# A minibinder at the surface of S-adenosylmethionine decarboxylase

The target was a bacterial S-adenosylmethionine decarboxylase proenzyme.

Target sequence: MSHNALFRSGKGLGTPGTTREKEKTNAASLEARDDHFVVKNGVRCAGAHLIVDLYQAERLDDIAHIEETLRACVDAAGATLLHIHLHHFEPNGGVSGVAVLAESHISIHSWPEHGYAALDIFMCGDAVPDACVPVLRAAFAPKNIAVSELLRGQGAT

Starting binder sequence: QIDIEIRIPDDLPTSWYSAVEEIAKKNFKEFKNKKVRFRIIFDDDDDDGDDDSLDVYMYENDDGSYFAIIQ

This is the structural model for those sequences.
């Protein structure tokens, strides 16, 4: 019994030109669900949440520099900035703030007197929050950075 | 501990991030649940004799989440 490429029906003997139906009915995956959930290593999640600690960092009292840095982080991650608000507790003091994104947020709280800043970076969809890390390193010159990643929303769907 | 050295031109200051990410993604099955150190050396052509470097210590979990120290 010989097989002919032109005679391959996939179903039944002698069915010439058996057409596989257009099986792209699951093309909903190609149209992407608009809930911004992603798959990382087979794990479906809402997005990555980076907990970032900057140690022995500089310019943590410079509110204009902090704002510029957060905007650069948003651009580097491929996210969309909706609103940013920073609060300067005192001249030359710490700054607390948030950048609200279409993809979620970036927050910061700085302690210039300790050379320390705490950030959290949560992004869903196609944004890449890891890209913020080199931007933060260049902007604040920390001697050490700790990054902890959490995959949020596992099991929600 | 797995030790990896990466040499990159120093005129690409953010490329170390992409290089680490690319290697970790490509080798996820080997690296997960193990300590990995990436030593990044920034080469320049001006022959000053001292290359700048940084270390990235990384641990990846089964789900691809990670902890890292950059110093």
């Amino acid at each position: 019994m010989s097989h002919n490429a032109l005679f391959r029906s996939g179903k039944g003997l002698g069915t010439p030109g058996t057409t596989r139906e257009k099986e792209k009915t699951n093309a909903a995956s190609l149209e992407a669900r608009d809930d911004h959930f992603v798959v990382k290593n087979g794990v479906r999640c809402a997005g990555a949440h980076l907990i970032v600690d900057l140690y022995q960092a500089e310019r943590l009292d410079d509110i204009a520099h902090i704002e510029e840095t957060l905007r650069a982080c948003v651009d580097a991650a491929g996210a969309t900035l909706l609103h940013i608000h920073l609060h300067h507790f005192e001249p030359n003091g710490g700054v607390s703030g948030v950048a609200v994104l279409a993809e979620s947020h970036i927050s910061i709280h700085s302690w210039p007197e300790h050379g320390y800043a705490a950030l959290d970076i949560f992004m869903c969809g196609d944004a890449v929050p890891d890209a913020c890390v080199p931007v933060l390193r260049a902007a604040f010159a920390p001697k050490n950075i700790a990054v902890s990643e959490l995959l949020r929303g596992q099991g929600a769907t | 501990q797995i030790d990896i050295e990466i040499r990159i031109p120093d005129d690409l200051p953010t490329s170390w991030y992409s290089a680490v990410e690319e290697i970790a993604k490509k080798n996820f099955k080997e690296f997960k649940n193990k300590k990995v150190r990436f030593r990044i050396i920034f080469d320049d052509d001006d022959d000053d004799g001292d290359d700048d470097s940084l270390d990235v210590y990384m641990y990846e979990n089964d789900d691809g989440s990670y902890f890292a120290i950059i110093q």

All structures and changes in binding described here were predicted by computer, and none was measured experimentally.

## The binder's last strand and its helix

The first round made the swap A68Q, and predicted affinity was lower. In the binder's fourth and last strand, Ala68 formed a backbone hydrogen bond with the target's Val147. Glutamine kept that bond, which requires no particular side chain, but added no contact. The binder shifted, and its Tyr17, Ser65 and Tyr66 lost packing against the target's Ala131, Leu151 and Asp130, respectively. The longer side chain may have been hard to accommodate. The starting sequence remained the working design.

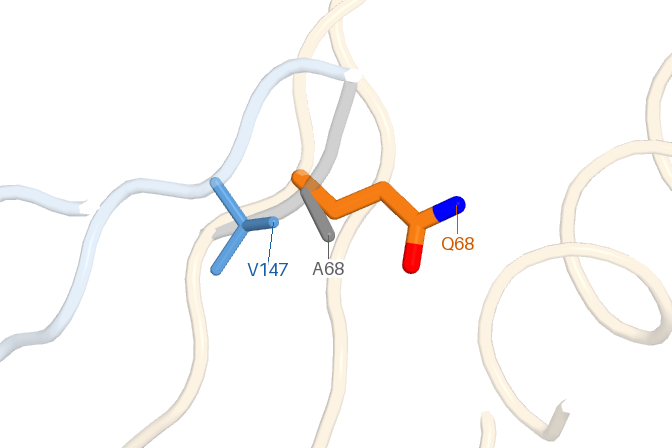
The A68Q swap beside the target's Val147, with the old side chain gray, the new one orange and target residues blue. Throughout, dashed lines are the polar contacts of just the one model drawn; the description keeps to bonds found in a majority of the models.

Round 2 tried Y17F in the binder's helix, which was predicted to strengthen binding. Tyr17 had rested on the target's Asp130, Ala131 and Pro134. In a shifted pose, phenylalanine kept Asp130 and Pro134 and traded Ala131 for Val133, while the binder's Trp16 gained contact with the target's Arg137. Burying a hydroxyl is costly unless it finds a partner, so the plain ring probably suited this largely nonpolar patch better. Phe17 entered the working design.

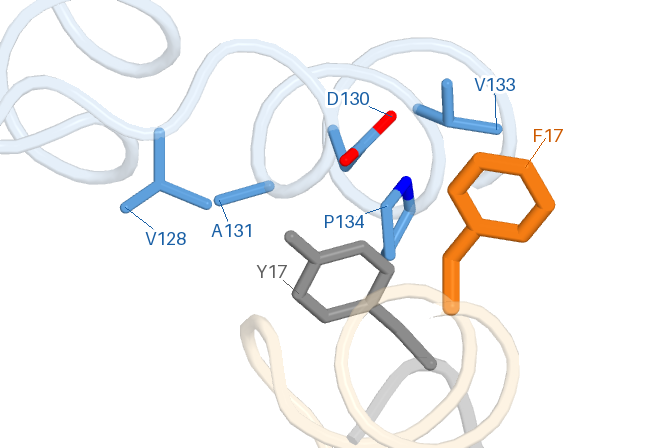
Y17F among the target's Asp130, Ala131, Val133 and Pro134.

## The second strand and the loop before the helix

With V36T in round 3, the design ranked far lower. Position 36, in the binder's second strand, had no stable target contact as either residue, so any effect was presumably indirect, perhaps a polar group disturbing the fold. The helix nevertheless slipped. The binder's Trp16 left the target's Pro134 and Arg137, and Phe17 left Val133. Ser15 and Trp16 of the binder instead hydrogen-bonded to the target's Asp130. Val36 stayed.

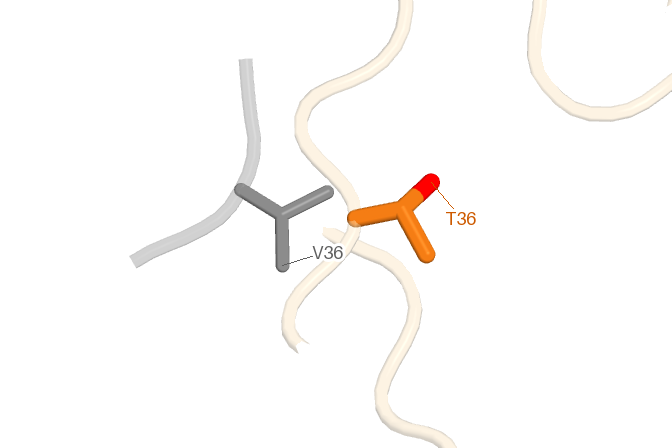
V36T, with no target residue near enough to be drawn.

Round 4 introduced T14M and lowered predicted affinity. In the loop before the binder's helix, Thr14 had grazed the target's Pro134, whereas methionine only brushed Val128 and Asp130. The helix slipped as in round 3, giving up nonpolar packing for hydrogen bonds to Asp130, apparently a poor exchange. The swap was set aside.

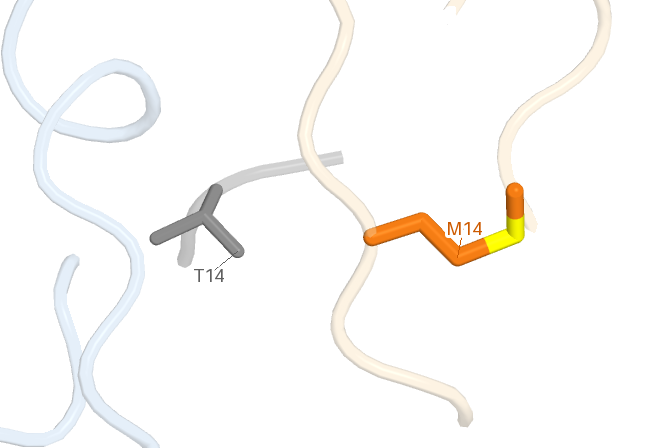
T14M, with the old binder laid onto the new pose and no target residue close enough to show.

## The strand pairing

F67N, in round 5, was predicted to weaken binding. From the binder's last strand, Phe67 had covered the target's Ala146, Val147 and Ser148. Asparagine hydrogen-bonded to Ser148 and packed against it, but lost the other two, and the helix slipped again. A small polar group seemed a poor substitute for a broad ring lying over the paired strands, and Phe67 was retained.

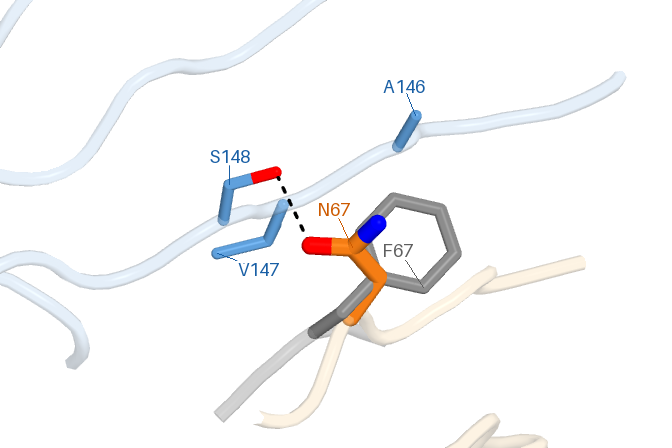
F67N against the target's Ala146, Val147 and Ser148.

Round 6 combined the two as T14M/F67N, and this too ranked below the working design. The binder's Met14 merely skimmed the target's Val128, while Asn67 kept only its hydrogen bond to Ser148. With the helix displaced as before, neither swap rescued the other, and the pair was dropped.

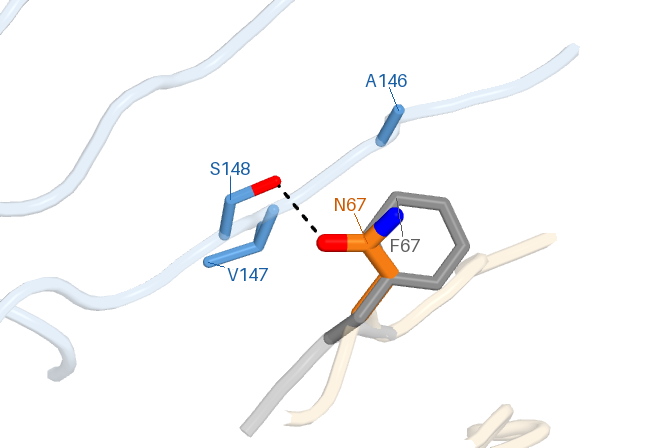
F67N from the double swap, with the target's Ala146, Val147 and Ser148.

Predicted affinity fell with A68L/Q71S in round 7. The binder's Leu68 preserved the backbone bond to the target's Val147. At the binder's C-terminus, serine lost the hydrogen bond from Gln71 to the target's Asn144 and only grazed Arg137, Lys143 and Asn144. The binder adopted a different pose. Bulk at position 68 may again have been unwelcome, but the two effects could not be separated. Neither swap was kept.

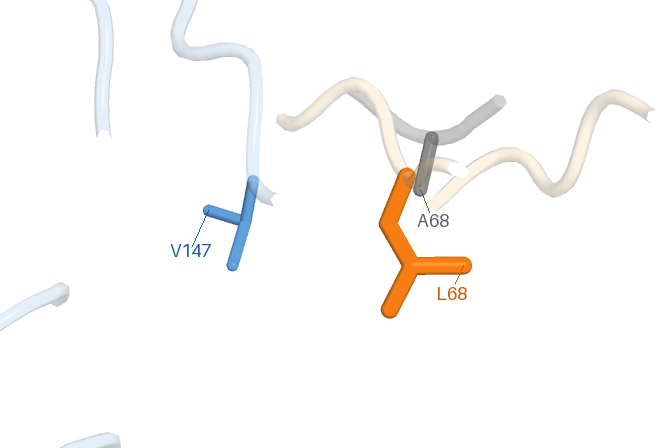
A68L beside the target's Val147, with the old binder laid onto the new pose.

## The helix face and the flanking strands

Round 8 paired F17V/Q71A, and the design ranked far lower. The binder's Val17 touched the target's Asp130 and formed a backbone hydrogen bond to it, but lacked the ring's contacts with Val133 and Pro134. Ala71, like serine, lost the bond to the target's Asn144. The pose changed. Valine is short and favors helices less, which could have contributed, although this round did not isolate it. The working design was unchanged.

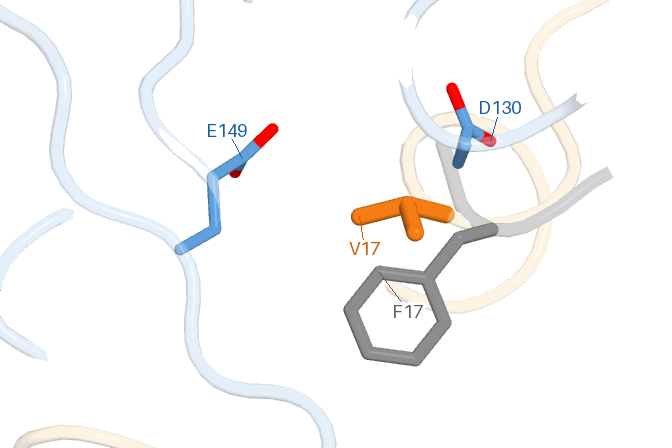
F17V with the target's Asp130 and Glu149, the old binder laid onto the new pose.

L54R/F67Y, in round 9, was predicted to weaken binding greatly. Leu54, in the binder's third strand, had packed against the target's Arg137, and Phe67 against Ala146 through Ser148. The variant could not be placed reliably, so its contacts were unknown. Repulsion between two arginines was one plausible cause, but the new tyrosine hydroxyl could not be ruled out. Both swaps were discarded.

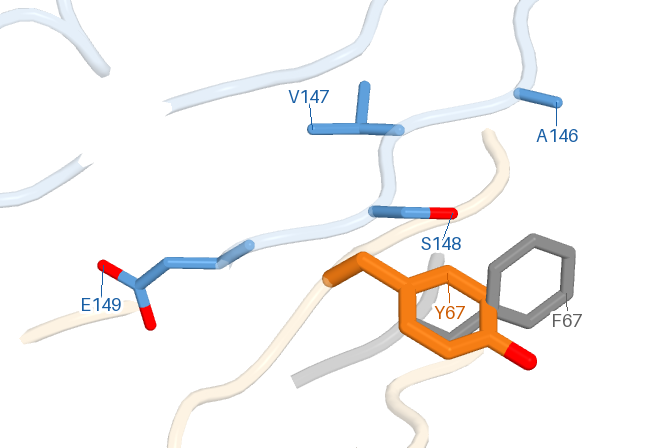
F67Y, laid onto the earlier design's pose, near the target's Ala146, Val147, Ser148 and Glu149.

Round 10 made the single swap W16F, and predicted affinity dropped sharply. Trp16, on the binder's helix, had spanned the target's Pro134 and Arg137. In a different pose, phenylalanine lay against Asp130 and Val133, with a backbone hydrogen bond to Asp130. Tryptophan's larger ring system offers more surface to both proline and arginine, and aromatic character alone was evidently insufficient. Trp16 stayed.

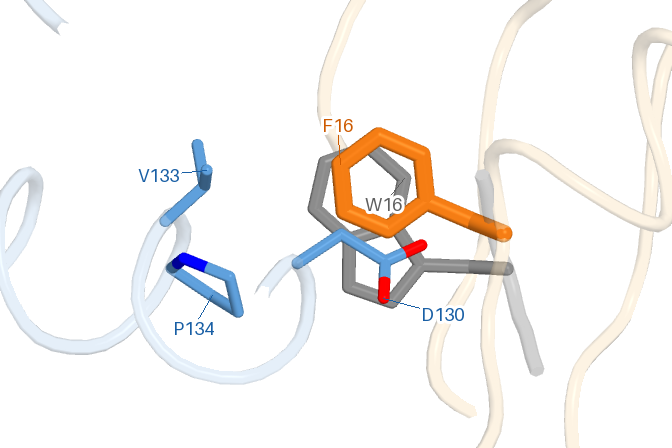
W16F near the target's Asp130, Val133 and Pro134, with the old binder laid onto the new pose.

In round 11, F17Y/E21N ranked lower. The pose changed, and the binder's restored Tyr17 left the target's Val133 and Pro134 for Val147 and Glu149, still touching Asp130 and now bonding to it through the backbone. One helical turn along, Glu21 had formed a salt bridge with the target's Lys40 while lying against the like-charged Asp130. Asparagine gave up both and only brushed the target's Asn41. The result agreed with round 2, but said little about Asn21 alone. The pair was not kept.

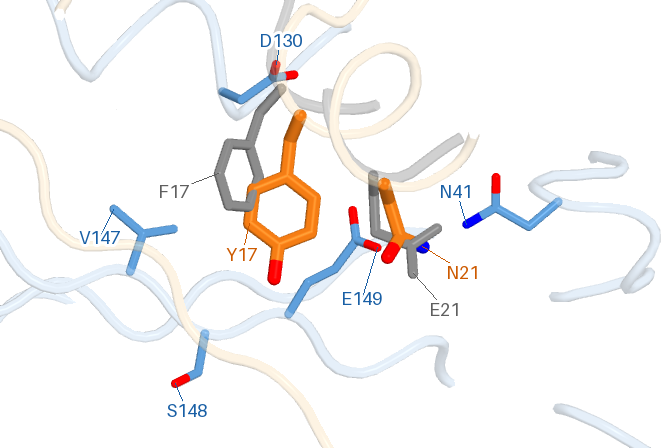
F17Y/E21N with the target's Asn41, Asp130, Val147 and Glu149, the old binder laid onto the new pose.

## The loop and the strand's tip

P13K/Q71N left predicted affinity about the same in round 12. The binder's loop residue Pro13 had only skimmed the target's Pro134, and lysine found no lasting contact. Asn71 lost the hydrogen bond to the target's Asn144, just grazing it and Lys143. Elsewhere, the binder's Ser65 lost packing on the target's Glu149 and Leu151, Tyr66 lost its bond to Asp130, and Glu21 came near the like-charged Glu149. The contacts did not explain why this cost so little, but the terminal hydrogen bond appeared dispensable. The working design stood.

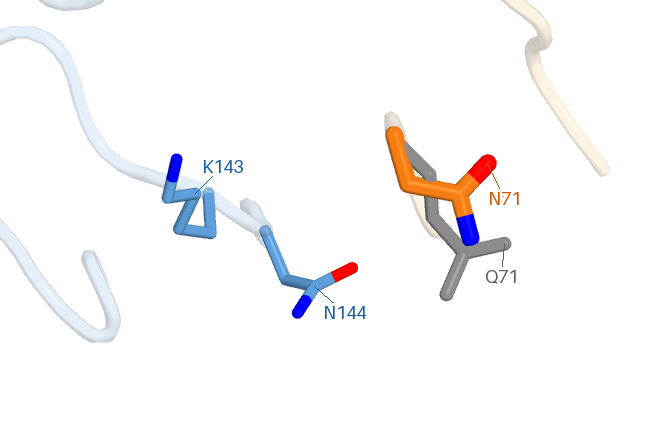
Q71N near the target's Lys143 and Asn144, with the old binder laid onto the new pose.

Round 13 tested P13F, which was predicted to weaken binding. The binder's new ring reached the target's Ala76, Ala77 and Gly78, but the helix slipped, taking Trp16 and Phe17 off their nonpolar partners. Since the lysine variant had been tolerated, losing proline seemed an unlikely sole cause. More likely, the added contact drew the loop away from a better arrangement. Pro13 remained.

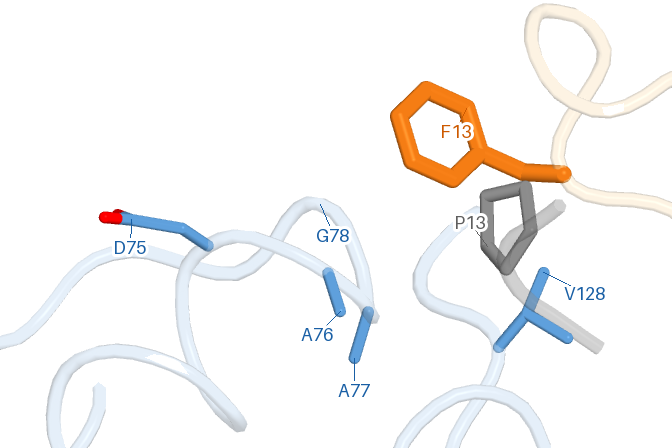
P13F beside the target's Ala76, Ala77 and Gly78, with the old binder laid onto the new pose.

## The helix and the first strand

With E21L in round 14, predicted affinity was higher. Leucine on the binder's helix gave up the salt bridge to the target's Lys40, but kept the packing against Asp130 without setting one negative charge beside another. Relief of that repulsion, together with a nonpolar side chain well suited to helices, probably outweighed the lost bridge. Leu21 joined Phe17 in the working design.

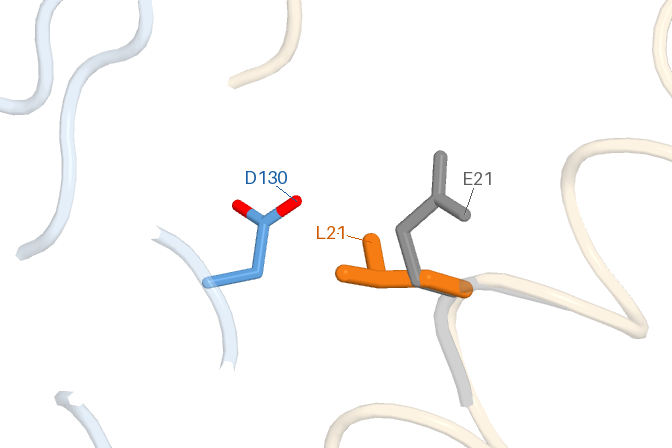
E21L next to the target's Asp130.

R7F, in round 15, made no clear difference to the ranking. Neither side chain at this position in the binder's first strand held a persistent target contact. The pose shifted, but the ring gained no partner, and Arg7 was left in place.

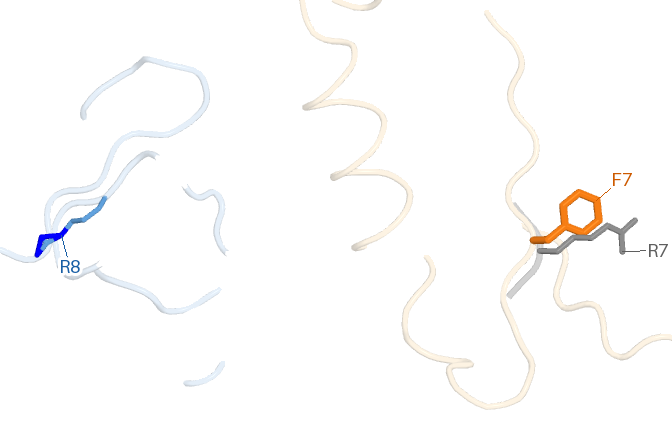
The binder's R7F swap near the target's Arg8.

Round 16 changed two helix residues, F17I/F28E, and predicted affinity was far lower. The binder's Ile17 lost the target's Val133 and Pro134, lying instead against Asp130 and Glu149, with a backbone bond to Asp130. Phe28 had touched the target's Asn41. In the new and different pose, glutamate met the target's Phe7, Arg8 and Ser9 and hydrogen-bonded to the Ser9 backbone. As with valine, a branched side chain at position 17 failed to reproduce the ring's packing, though Glu28 may have shared the blame. Both swaps were dropped.

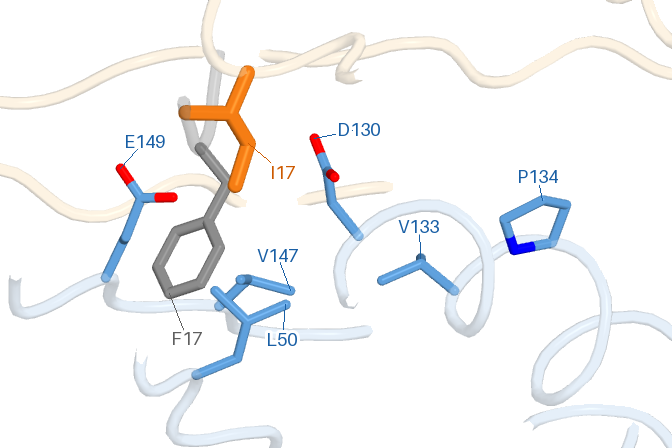
F17I among the target's Asp130, Val133, Pro134 and Glu149.

## The two ends of the helix

T14M/S18L, in round 17, was predicted to strengthen binding. Where Thr14 had only grazed the target's Pro134, the binder's Met14 packed against Pro134 and Val135. Ser18 had made no stable contact, but leucine reached the target's Asp130 and Ala131. The pose shifted, and the binder's Phe28 let go of the target's Asn41.

Methionine had ranked lower in rounds 4 and 6, before either leucine was present. Leu18, Leu21 or both may have held the helix where methionine could extend the nonpolar contact. Because S18L was never tried alone, the gain belonged to the pair, and both swaps entered the working design.

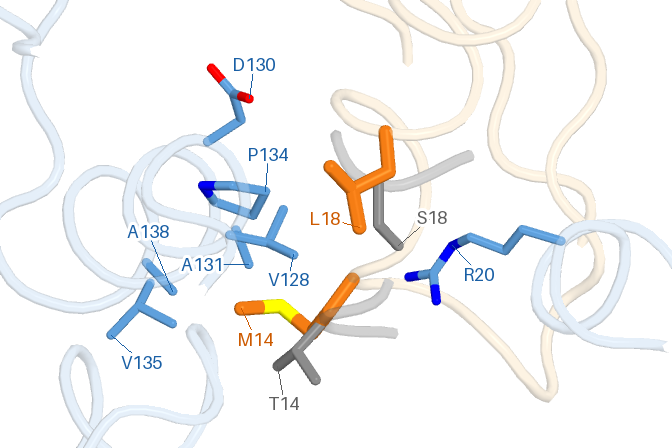
T14M/S18L against the target's Asp130, Ala131, Pro134 and Val135.

The design ranked lower with E22A/E30Q in round 18. Neither position on the binder's helix had a steady target contact before or after, so the contacts offered no explanation. Both glutamates were kept.

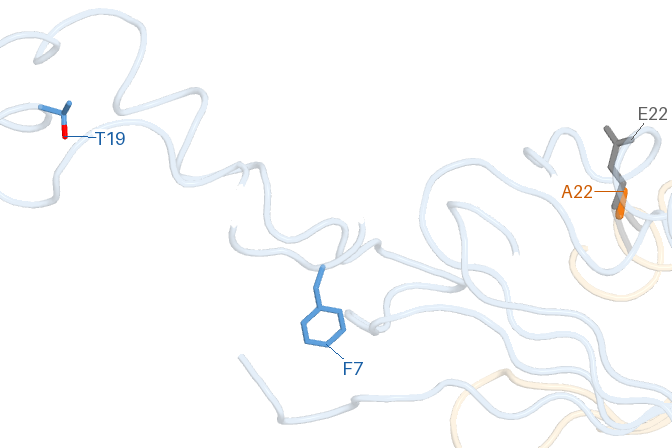
E22A with the target's Phe7 and Thr19.

Round 19 tried K25R, and predicted affinity was essentially unchanged. Lys25, on the binder's helix, had brushed the target's Asn41, while arginine brushed Asp130 and Glu149. The positive charge came near these acidic residues without forming a salt bridge, which may explain the lack of benefit. Lys25 stayed.

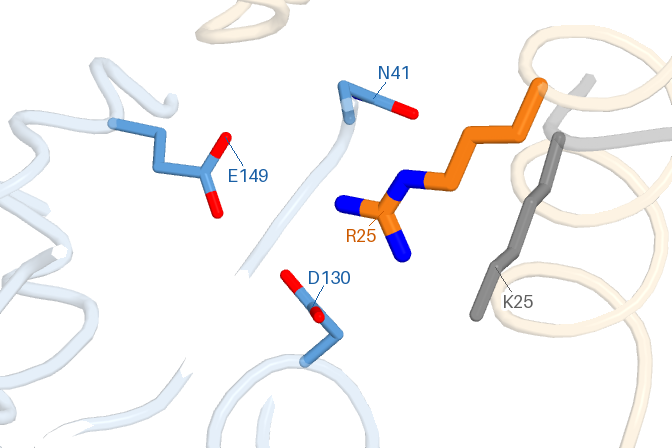
K25R near the target's Asn41, Asp130 and Glu149.

## The interface as a whole

The best design emerged in round 17 and carried T14M/Y17F/S18L/E21L. It ranked far higher than the starting binder, and its interface was predicted with confidence.

Final binder sequence: QIDIEIRIPDDLPMSWFLAVLEIAKKNFKEFKNKKVRFRIIFDDDDDDGDDDSLDVYMYENDDGSYFAIIQ

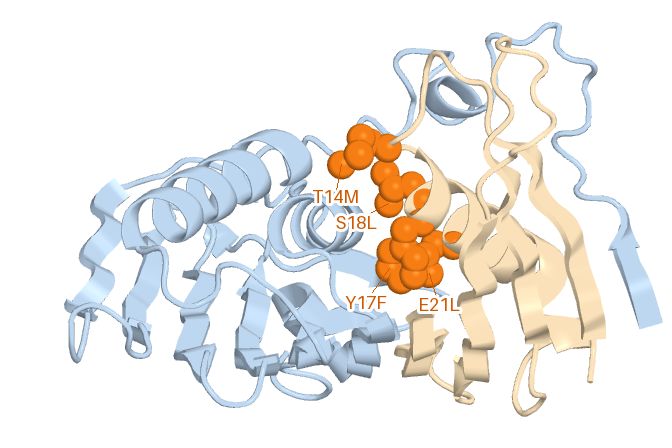
The final complex, with the target pale blue, the binder pale orange and the side chains that differ from the start as orange spheres.

The predictions favored a binder that engaged two surfaces. On the target's strand, the binder's Tyr66, Ala68 and Ile70 made backbone hydrogen bonds with Glu149, Val147 and Ile145. A small side chain was preferred at position 68, and phenylalanine at 67 to cover the target's Ala146 through Ser148. The binder's Ser65 and Ile69 added packing, while Asp63, Tyr66 and Gln71 hydrogen-bonded to the target's Gln154, Asp130 and Asn144. The last two of these bonds appeared less essential.

On the target's helix, the predictions favored broad nonpolar coverage. The binder's position 16 called for tryptophan across Pro134 and Arg137, and position 17 for phenylalanine over Val133 and Pro134. Uncharged leucine at 21 suited the spot beside Asp130, and with it in place, Met14 and Leu18 together extended the patch to the target's Val135 and Ala131. The binder's Leu54 also packed against Arg137.

The predictions argued against smaller side chains at binder positions 16 and 17, a negative charge beside the target's Asp130, a longer side chain at 68, and polar replacements for Phe67 or Val36. Above all, they disfavored changes that pulled the binder's aromatic pair off the target's Val133, Pro134 and Arg137, even when new hydrogen bonds formed in return.